The target was Regulator of microtubule dynamics protein 1 from Emiliania huxleyi.

Target sequence: MSRAPTTAAPELGAAHKWYAILLGTRPGSTADKIKSSFAVKQHFDRAAELDPADPTSRHLVGLWCYEVARLSWLERKAASALFASPPEATYQEAYTHLSHAERLEPGFYANNRLLLAKCCSEMGQRQEARDWLAECLAMEPRDADDRKALQEAAKLRY

Starting binder sequence: RRRRRIRNRFFRELFLALRKAKPHDPELYEELKEAAEEFFAFFGDFFGDDPSDFLYDLRVFVVLRR

In silico complex, binder last:
Amino acid sequence: MSRAPTTAAPELGAAHKWYAILLGTRPGSTADKIKSSFAVKQHFDRAAELDPADPTSRHLVGLWCYEVARLSWLERKAASALFASPPEATYQEAYTHLSHAERLEPGFYANNRLLLAKCCSEMGQRQEARDWLAECLAMEPRDADDRKALQEAAKLRY
Amino acid sequence: RRRRRIRNRFFRELFLALRKAKPHDPELYEELKEAAEEFFAFFGDFFGDDPSDFLYDLRVFVVLRR
């Protein structure tokens, strides 16, 4: 009743995480990507549930919210015409998840701080956006992803 | 034909996830395997040895980390 799957739970979280990541890479129209976004969210949520200490899974839930929140008016209208329940999320929801990921492991990923800055900017919180951007730019990059995030951050002004 | 190097963090983590899923959730294993094969078929020649830069540039629901 209460074991075996629990012992393997963090490793199954990785499978959900990677499956959702790979689904997100599939080429397709905006409509195709919106259609797949429901499965992406379900698997990101499951990964975070199975391994709640993993900042990456929490970050991916936040990233999903960020990307849905930034859909244009035209894309949102098209989604409403095609789907009975189009995806919805807010920049506040994205911020909540991204800040949770940051608390789990401060500085684990430069793009997490960059997205926190972008969420604050979209919510009209300019000083907080500047603060997160500075935190991002102050990081020592550990890999190519961090370097790309810092390069992008260096081009932003709030 | 040049085989992909397993040393890449992306592929190492992906193969580990597949290996752990197979005995515990065979349906998830098959779905992940199919998605991985599709990714390689579409993008295998674009990212050389390190998909991190390529995945970052795609701007889809994708992120790589440590």
């Amino acid at each position: 009743m209460s074991r075996a799957p629990t012992t393997a739970a963090p490793e199954l979280g990785a499978a959900h995480k990677w499956y959702a990541i790979l689904l997100g890479t599939r080429p397709g129209s905006t409509a195709d990507k919106i259609k797949s976004s429901f499965a992406v969210k379900q698997h990101f949520d499951r990964a975070a549930e199975l391994d709640p200490a993993d900042p990456t899974s929490r970050h991916l839930v936040g990233l999903w919210c960020y990307e849905v929140a930034r859909l244009s008016w035209l894309e949102r209208k098209a989604a409403s015409a095609l789907f009975a329940s189009p995806p919805e999320a807010t920049y506040q929801e994205a911020y909540t998840h991204l800040s949770h990921a940051e608390r789990l492991e401060p500085g684990f990923y430069a793009n997490n701080r960059l997205l926190l800055a972008k969420c604050c900017s979209e919510m009209g919180q300019r000083q907080e956006a500047r603060d997160w951007l500075a935190e991002c730019l102050a990081m020592e990059p550990r890999d190519a992803d961090d370097r790309k995030a810092l390069q992008e951050a260096a081009k932003l002004r709030y | 034909r040049r085989r992909r190097r397993i040393r890449n963090r992306f592929f190492r983590e992906l193969f580990l996830a597949l290996r752990k899923a197979k005995p515990h959730d065979p349906e998830l294993y098959e779905e992940l395997k199919e998605a991985a094969e599709e990714f390689f078929a579409f993008f295998g020649d674009f990212f050389g040895d390190d998909p991190s830069d390529f995945l970052y540039d795609l701007r889809v629901f994708v992120v790589l980390r440590r």

All structures here were modeled, so every effect on binding is a prediction rather than a measurement.

## Design 1: E13Q, E38V and F39L

In the starting binder, Glu13 lay against the target's Trp18, Glu38 formed a salt bridge with its Arg26, and Phe39 covered its Leu22 and Thr25. Swapping all three was expected to hurt binding badly. No reliable bound arrangement emerged. Valine cannot form a salt bridge and leucine offers less surface than phenylalanine, so either loss could have contributed.

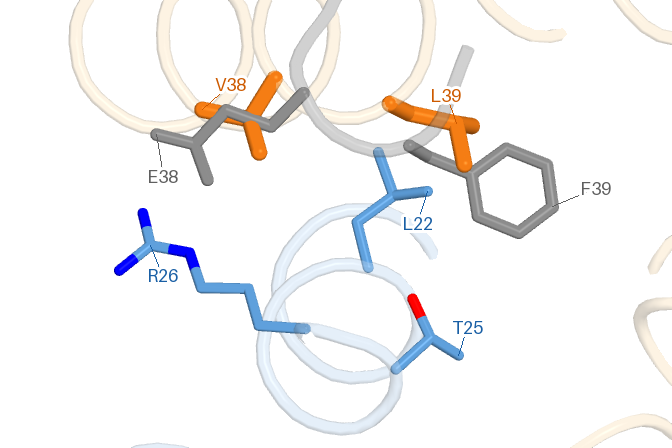
F39L and E38V beside target Leu22, Thr25 and Arg26, with old side chains gray, new ones orange and target residues blue. The close-ups each come from a single predicted structure, whose polar contacts are dashed; the description keeps to bonds found in a majority of the models.

## Design 2: R9E

This swap reversed the charge of the binder's Arg9, which had no steady contact with the target. It was expected to help, and the design became the current lead. Glu9 made no steady contact either, although binder Ala17 now reached target Trp18 and binder Tyr56 gained a hydrogen bond to target Asn111. The contacts gave no direct explanation; an acid may have eased repulsion within the arginine-rich start of the first helix.

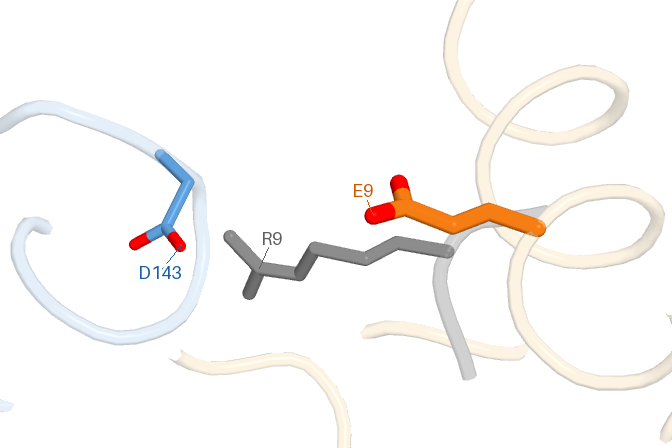
R9E, shown with the target's Asp143.

## Design 3: L28Q

Leu28, in the binder's second helix, rested on the target's Ala15 and His16. Glutamine in its place was expected to hurt severely, and R9E alone was carried forward. The variant could not be placed on the target with confidence. Burying an amide without hydrogen-bond partners is costly, which suggested that this site needed a nonpolar side chain.

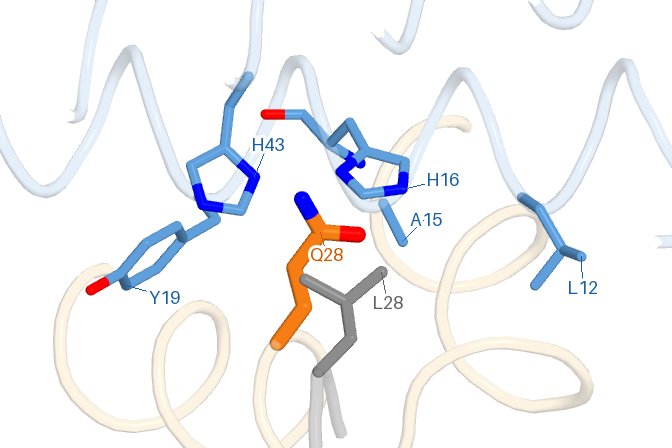
L28Q overlaid on the earlier pose, near target Ala15, His16 and Tyr19.

## Design 4: A21M, L32V and F43L

The binder's Ala21 only grazed target Leu12 and Ala15, its Leu32 nestled among Ala15, Trp18 and Tyr19, and its Phe43 met Thr25. The three swaps were expected to hurt greatly, leaving the lead unchanged. The model gave no dependable pose. Valine is shorter than leucine and less suited to a helix, so it may have left a gap, though methionine could also have crowded position 21.

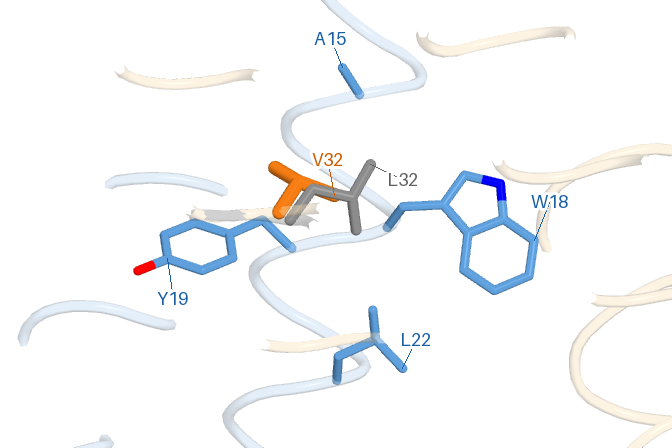
L32V among the target's Ala15, Trp18, Tyr19 and Leu22.

## Design 5: L32V, A35L and F42P

Along the second helix, Leu32 contacted target Ala15, Trp18 and Tyr19, Ala35 touched target Tyr19, and Phe42 lay on target Pro27. This combination was also expected to hurt badly and was dropped. Where it would sit remained uncertain. L32V had appeared in both of these designs, but never alone, and here proline could have disrupted the helix or leucine overfilled alanine's space.

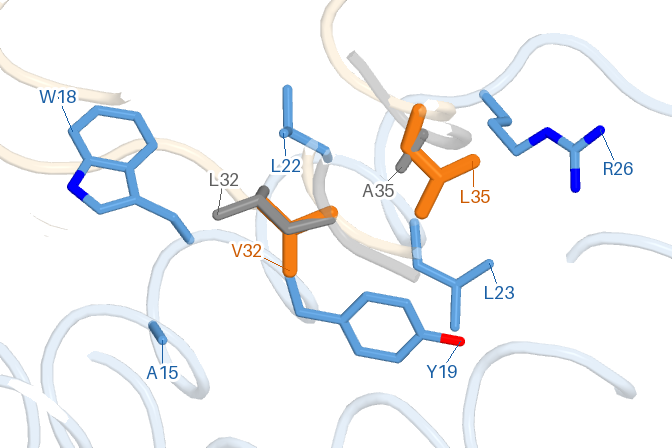
L32V and A35L facing target Trp18, Tyr19 and Leu22.

## Design 6: E31I, A35K and F39R

Binder Glu31 and Ala35 both touched the target's Tyr19, while binder Phe39 packed against its Leu22 and Thr25. The swaps were expected to do great harm to binding, so the lead stood. No convincing complex formed. Two long, positive side chains probably suited this largely nonpolar surface poorly, especially with target Arg26 nearby.

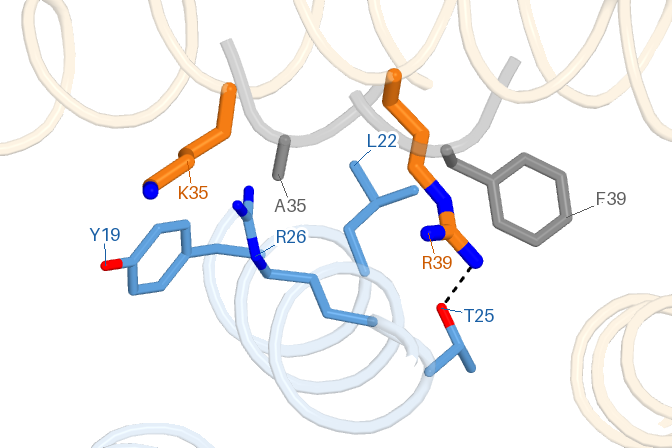
F39R and A35K near target Tyr19, Leu22, Thr25 and Arg26.

## Design 7: K20Y, F42L and L58T

In the current lead, Lys20 leaned on target Glu11, Phe42 on target Pro27 and Leu58 on target Thr25. Replacing them was expected to hurt, and the design was set aside. Each new residue kept its partner, and Tyr20 also reached target Leu12, which binder His24 no longer touched. The smaller side chains at 42 and 58 may have packed less fully, but their effects could not be separated from tyrosine's.

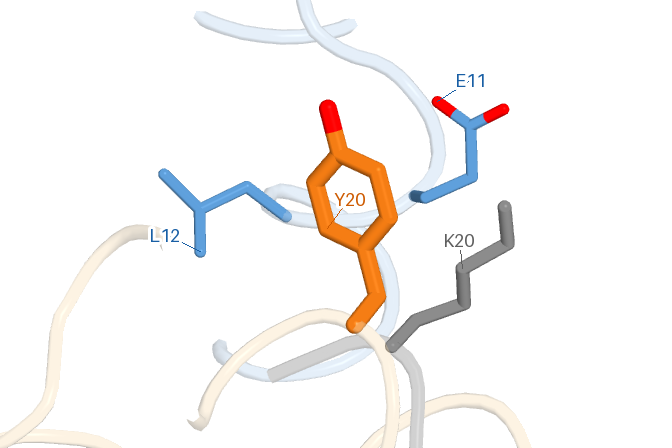
K20Y beside the target's Glu11 and Leu12.

## Design 8: R65K

Arg65, in the binder's tail, formed salt bridges with target Asp143 and Asp146. It also packed on the target's Thr56 and Tyr109, hydrogen-bonded to its Phe108 backbone and lay close to its positive Arg142. Lysine was expected to make little difference, and the lead kept arginine.

Lys65 preserved both salt bridges and the Tyr109 contact, while giving up the hydrogen bond, the Thr56 contact and the close approach to Arg142. A positive charge on a long side chain therefore seemed to be the main requirement.

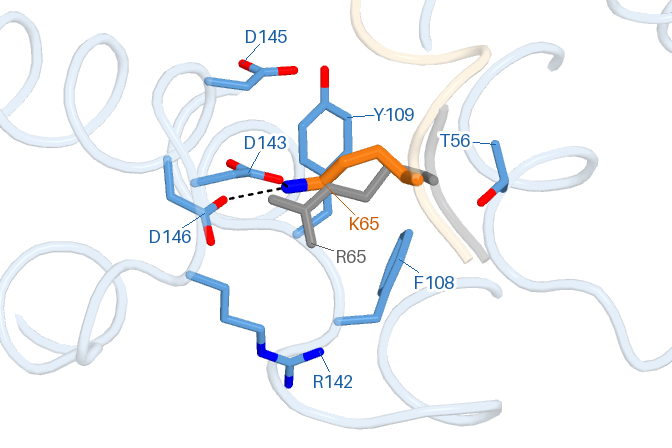
R65K among target Phe108, Tyr109, Arg142, Asp143 and Asp146.

## Design 9: E13D, L14Y and E38T

The binder's Glu13 and Leu14 both pressed on target Trp18, and its Glu38 paired with target Arg26. A large penalty was predicted: the swaps were expected to hurt and were not kept. The binding position was unresolved. Aspartate has less reach than glutamate, tyrosine might have crowded the tryptophan, and threonine removed a complementary charge.

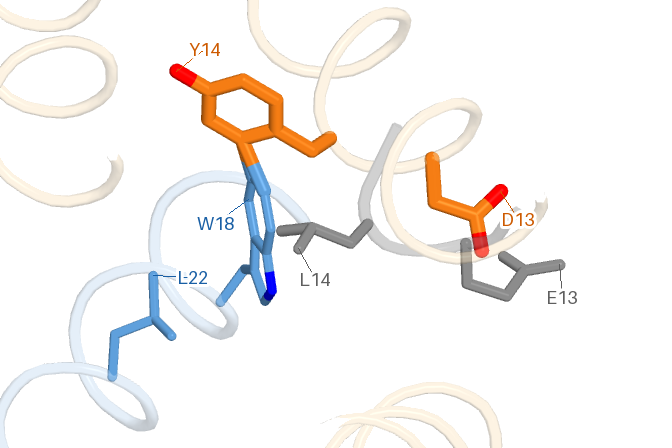
L14Y and E13D near the target's Trp18 and Leu22.

## Design 10: V62Y

Val62, in the binder's short fourth helix, sat among target Ile21, Leu60 and Tyr109. Tyrosine here was expected to hurt considerably, so valine stayed. The binder shifted, and Tyr62 lay against target Asp143 and Asp145 instead of the hydrophobic cluster. The ring was probably too large for the space that valine had filled.

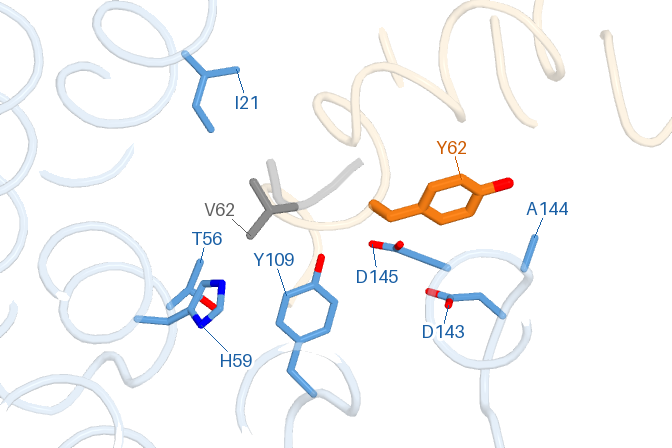
V62Y with target Ile21, Tyr109, Asp143 and Asp145.

## Design 11: R65F

This swap put an aromatic ring in place of binder Arg65, the partner of target Asp143, Asp146, Phe108 and Tyr109. It was expected to hurt sharply and was discarded. The binder moved, and Phe65 found no steady contact. Since lysine had been tolerated, losing the positive charge beside the two aspartates was the likeliest cause.

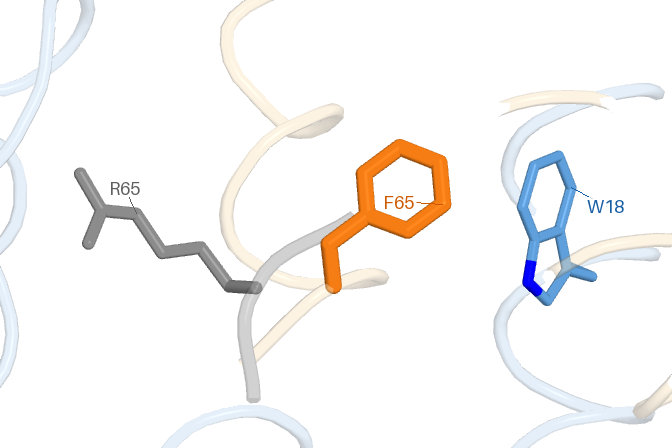
R65F and target Trp18, with the earlier binder overlaid on this design's pose.

## Design 12: E31L

Glu31, in the second helix, lay against the target's Tyr19. Leucine was expected to hurt, and the current lead was retained. Leu31 still touched Tyr19, so the contacts did not clearly explain the result. Glutamate may have suited the position because it offers both a short hydrocarbon stretch for the ring and an acidic tip for water or the tyrosine hydroxyl.

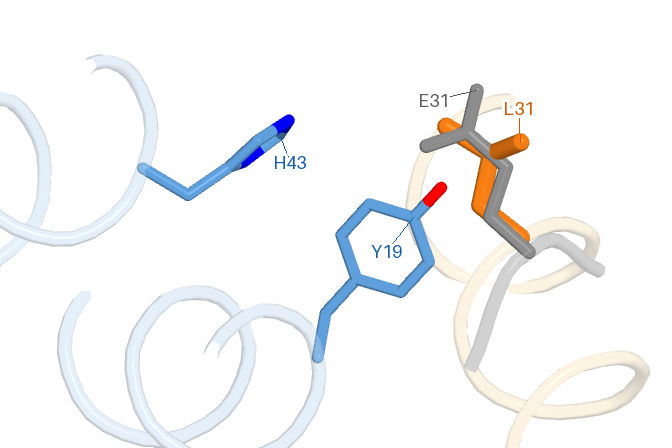
E31L beside target Tyr19 and His43.

## Design 13: F10M, E38D and Y56L

Binder Phe10 packed on target Trp18, and binder Glu38 paired with target Arg26. Tyr56, in the third helix, lay across the target's Asp145, Lys148 and Ala149 and hydrogen-bonded to its Asn111 and Glu152. Together the swaps were expected to hurt heavily, and none was kept.

In the shifted pose, Met10 still met Trp18 and Asp38 kept the salt bridge, but Leu56 had no steady partner. That pointed to the loss of tyrosine's ring and hydroxyl, without isolating it.

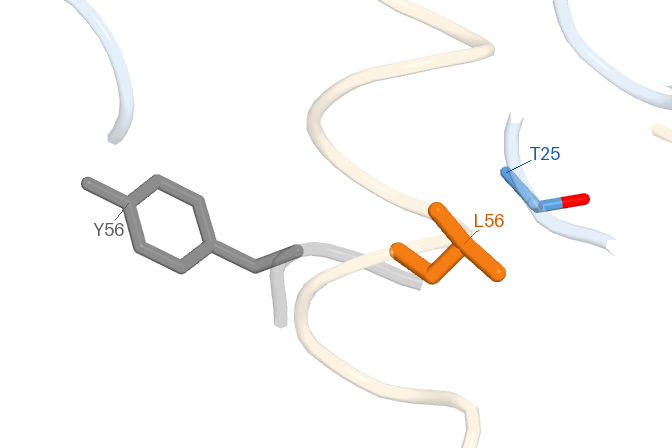
Y56L and target Thr25, with the earlier binder overlaid on this design's pose.

## Design 14: A21T, E38Y and V62S

The binder's Ala21 brushed target Leu12 and Ala15, its Glu38 bridged to Arg26, and its Val62 contacted Ile21, Leu60 and Tyr109. These swaps were expected to hurt a great deal, and the lead held.

The binder settled differently. Thr21 touched target Ala15, Tyr38 met Arg26 without a salt bridge, and Ser62 hydrogen-bonded to target Asp143. Like tyrosine before it, serine had left the hydrophobic cluster, suggesting that position 62 needed to be both compact and nonpolar.

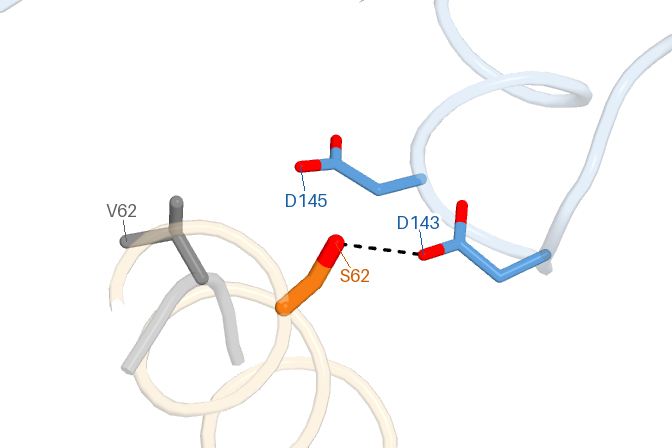
V62S near target Asp143 and Asp145, with the earlier binder overlaid on this design's pose.

## Design 15: R4F, K20A and F43Y

Binder Arg4 had no steady target contact, Lys20 rested on target Glu11, and Phe43 rested on target Thr25. This set was expected to help, and it joined R9E in the current lead.

Phe4 stayed clear of the target, and Ala20 still touched Glu11. Tyr43 kept the packing on Thr25 and added a hydrogen bond to its backbone. Elsewhere, binder Arg2 no longer lay close to the like-charged target Arg147. The new bond, reduced repulsion and alanine's preference for helices were all plausible contributors, so no single swap could take the credit.

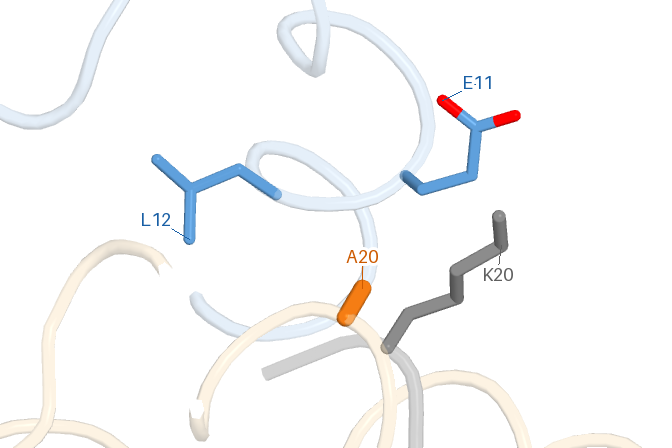
K20A beside the target's Glu11 and Leu12.

## Design 16: E38D, D53H and Y56R

In the current lead, Glu38 paired with target Arg26, Asp53 skimmed target Lys148, and Tyr56 packed on target Asp145 and Lys148. The changes were expected to hurt markedly and were rejected. Asp38 retained the salt bridge, but His53 made no steady contact and Arg56 only brushed target Ala144 and Asp145. Removing an acid and adding a positive charge near Lys148 may have compounded the loss of the ring.

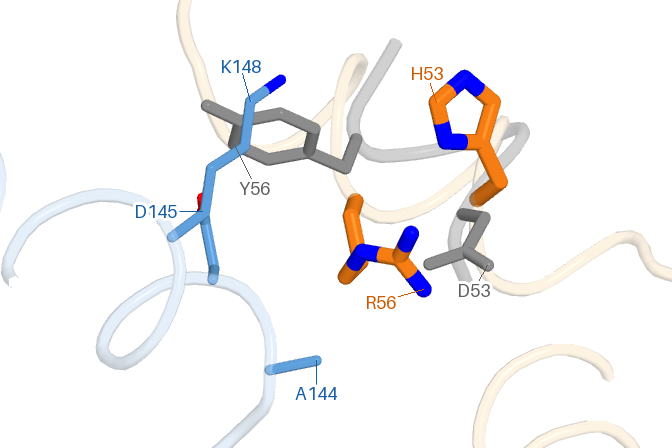
Y56R and D53H near target Ala144, Asp145 and Lys148.

## Design 17: R3P, R5L and F10N

All three swaps fell in the first helix, where Arg3 and Arg5 had no steady partners and Phe10 packed on target Trp18. They were expected to hurt badly, so the lead was unchanged. The binder took up a different position, with Pro3 just reaching target Thr25, Leu5 lacking a partner and Asn10 hardly meeting Trp18. A small polar residue probably covered the tryptophan poorly, and proline may have disturbed the helix.

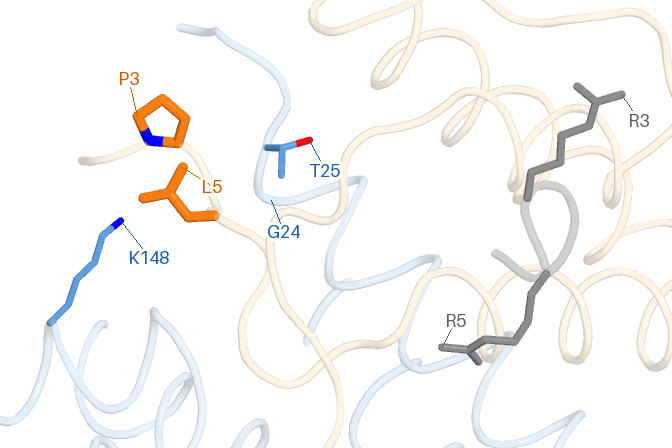
R5L and R3P with target Gly24, Thr25 and Lys148, the earlier binder overlaid on this design's pose.

## Design 18: A17R, Y43F and V62P

The binder's Ala17 fitted against target Ala15 and Trp18, its Tyr43 packed on and hydrogen-bonded to Thr25, and its Val62 touched Leu60 and Tyr109. The expected effect was to hurt binding severely, and the design was dropped. No trustworthy pose was found. Earlier leads had carried Phe43, so suspicion fell more on arginine crowding position 17 or proline distorting the fourth helix.

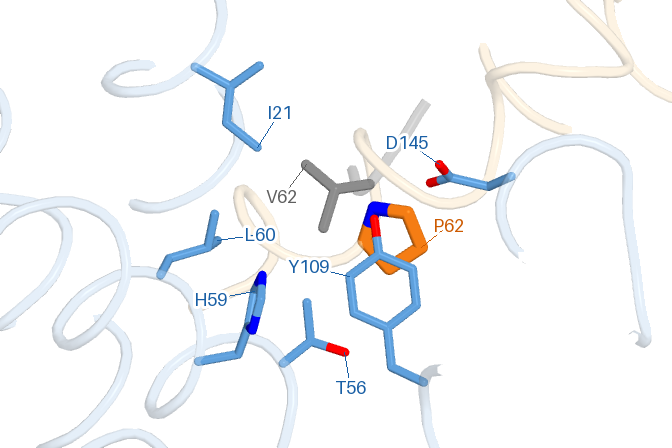
V62P overlaid on the earlier pose, near target Ile21, Leu60 and Tyr109.

## Design 19: A17F, H24W and E31Q

Binder Ala17 contacted target Ala15 and Trp18, His24 contacted target Ala8 and Leu12, and Glu31 both packed on and hydrogen-bonded to target Tyr19. These swaps were expected to hurt greatly and were not adopted. The binder slid, placing Phe17 on target Glu11 and Ala14 and Trp24 on target Pro5 and Ala8. Gln31 still touched Tyr19, but without the hydrogen bond. The two larger rings may have pushed the first helix out of place.

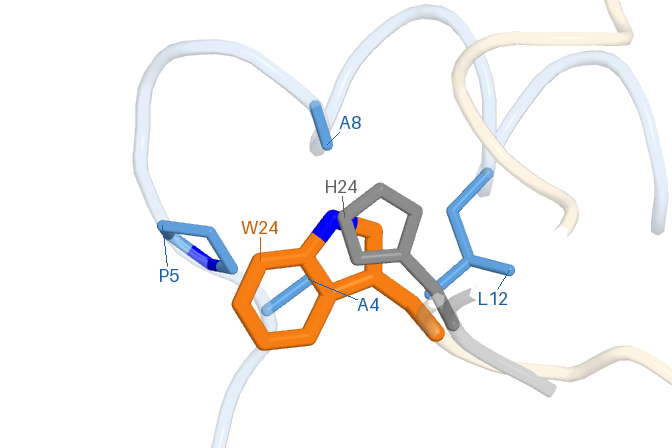
H24W near the target's Pro5, Ala8 and Leu12.

## What the predictions favored

The best design overall was design 15, carrying R4F, R9E, K20A and F43Y. Its interface was modeled with confidence, and it was predicted to bind far better than the starting sequence.

Final binder sequence: RRRFRIRNEFFRELFLALRAAKPHDPELYEELKEAAEEFFAFYGDFFGDDPSDFLYDLRVFVVLRR

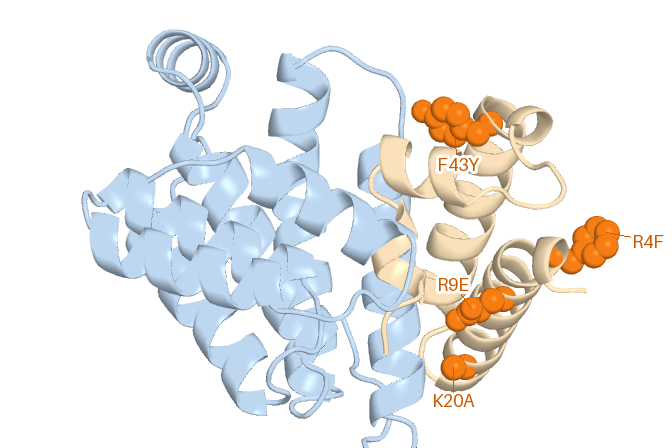
The whole final complex, with the target pale blue, the binder pale orange and side chains that differ from the start as orange spheres.

The predictions favored hydrophobic cover for the target helix bearing Ala15, Trp18, Tyr19 and Leu22, supplied by binder Phe10, Leu14, Leu28, Leu32, Phe39, Val63 and Leu64, with small alanines at 17 and 35. Around this patch, they favored binder glutamate at 31 against target Tyr19, an acid at 38 opposite target Arg26, and aromatic rings at 42, 43 and 56 against target Pro27, Thr25 and Lys148, respectively. Near the binder's tail, they favored compact, nonpolar valine at 62 and arginine or lysine at 65, facing target Asp143 and Asp146.

Single swaps gave the firmest evidence, at binder positions 9, 28, 31, 62 and 65; the other preferences were inferred from contacts and combined swaps. The models favored glutamate over arginine at 9, away from steady contact with the target. They argued against polar groups in the hydrophobic patch, bulky residues at the close-fitting positions 17, 35 and 62, prolines within helices, and losing the positive charge at 65.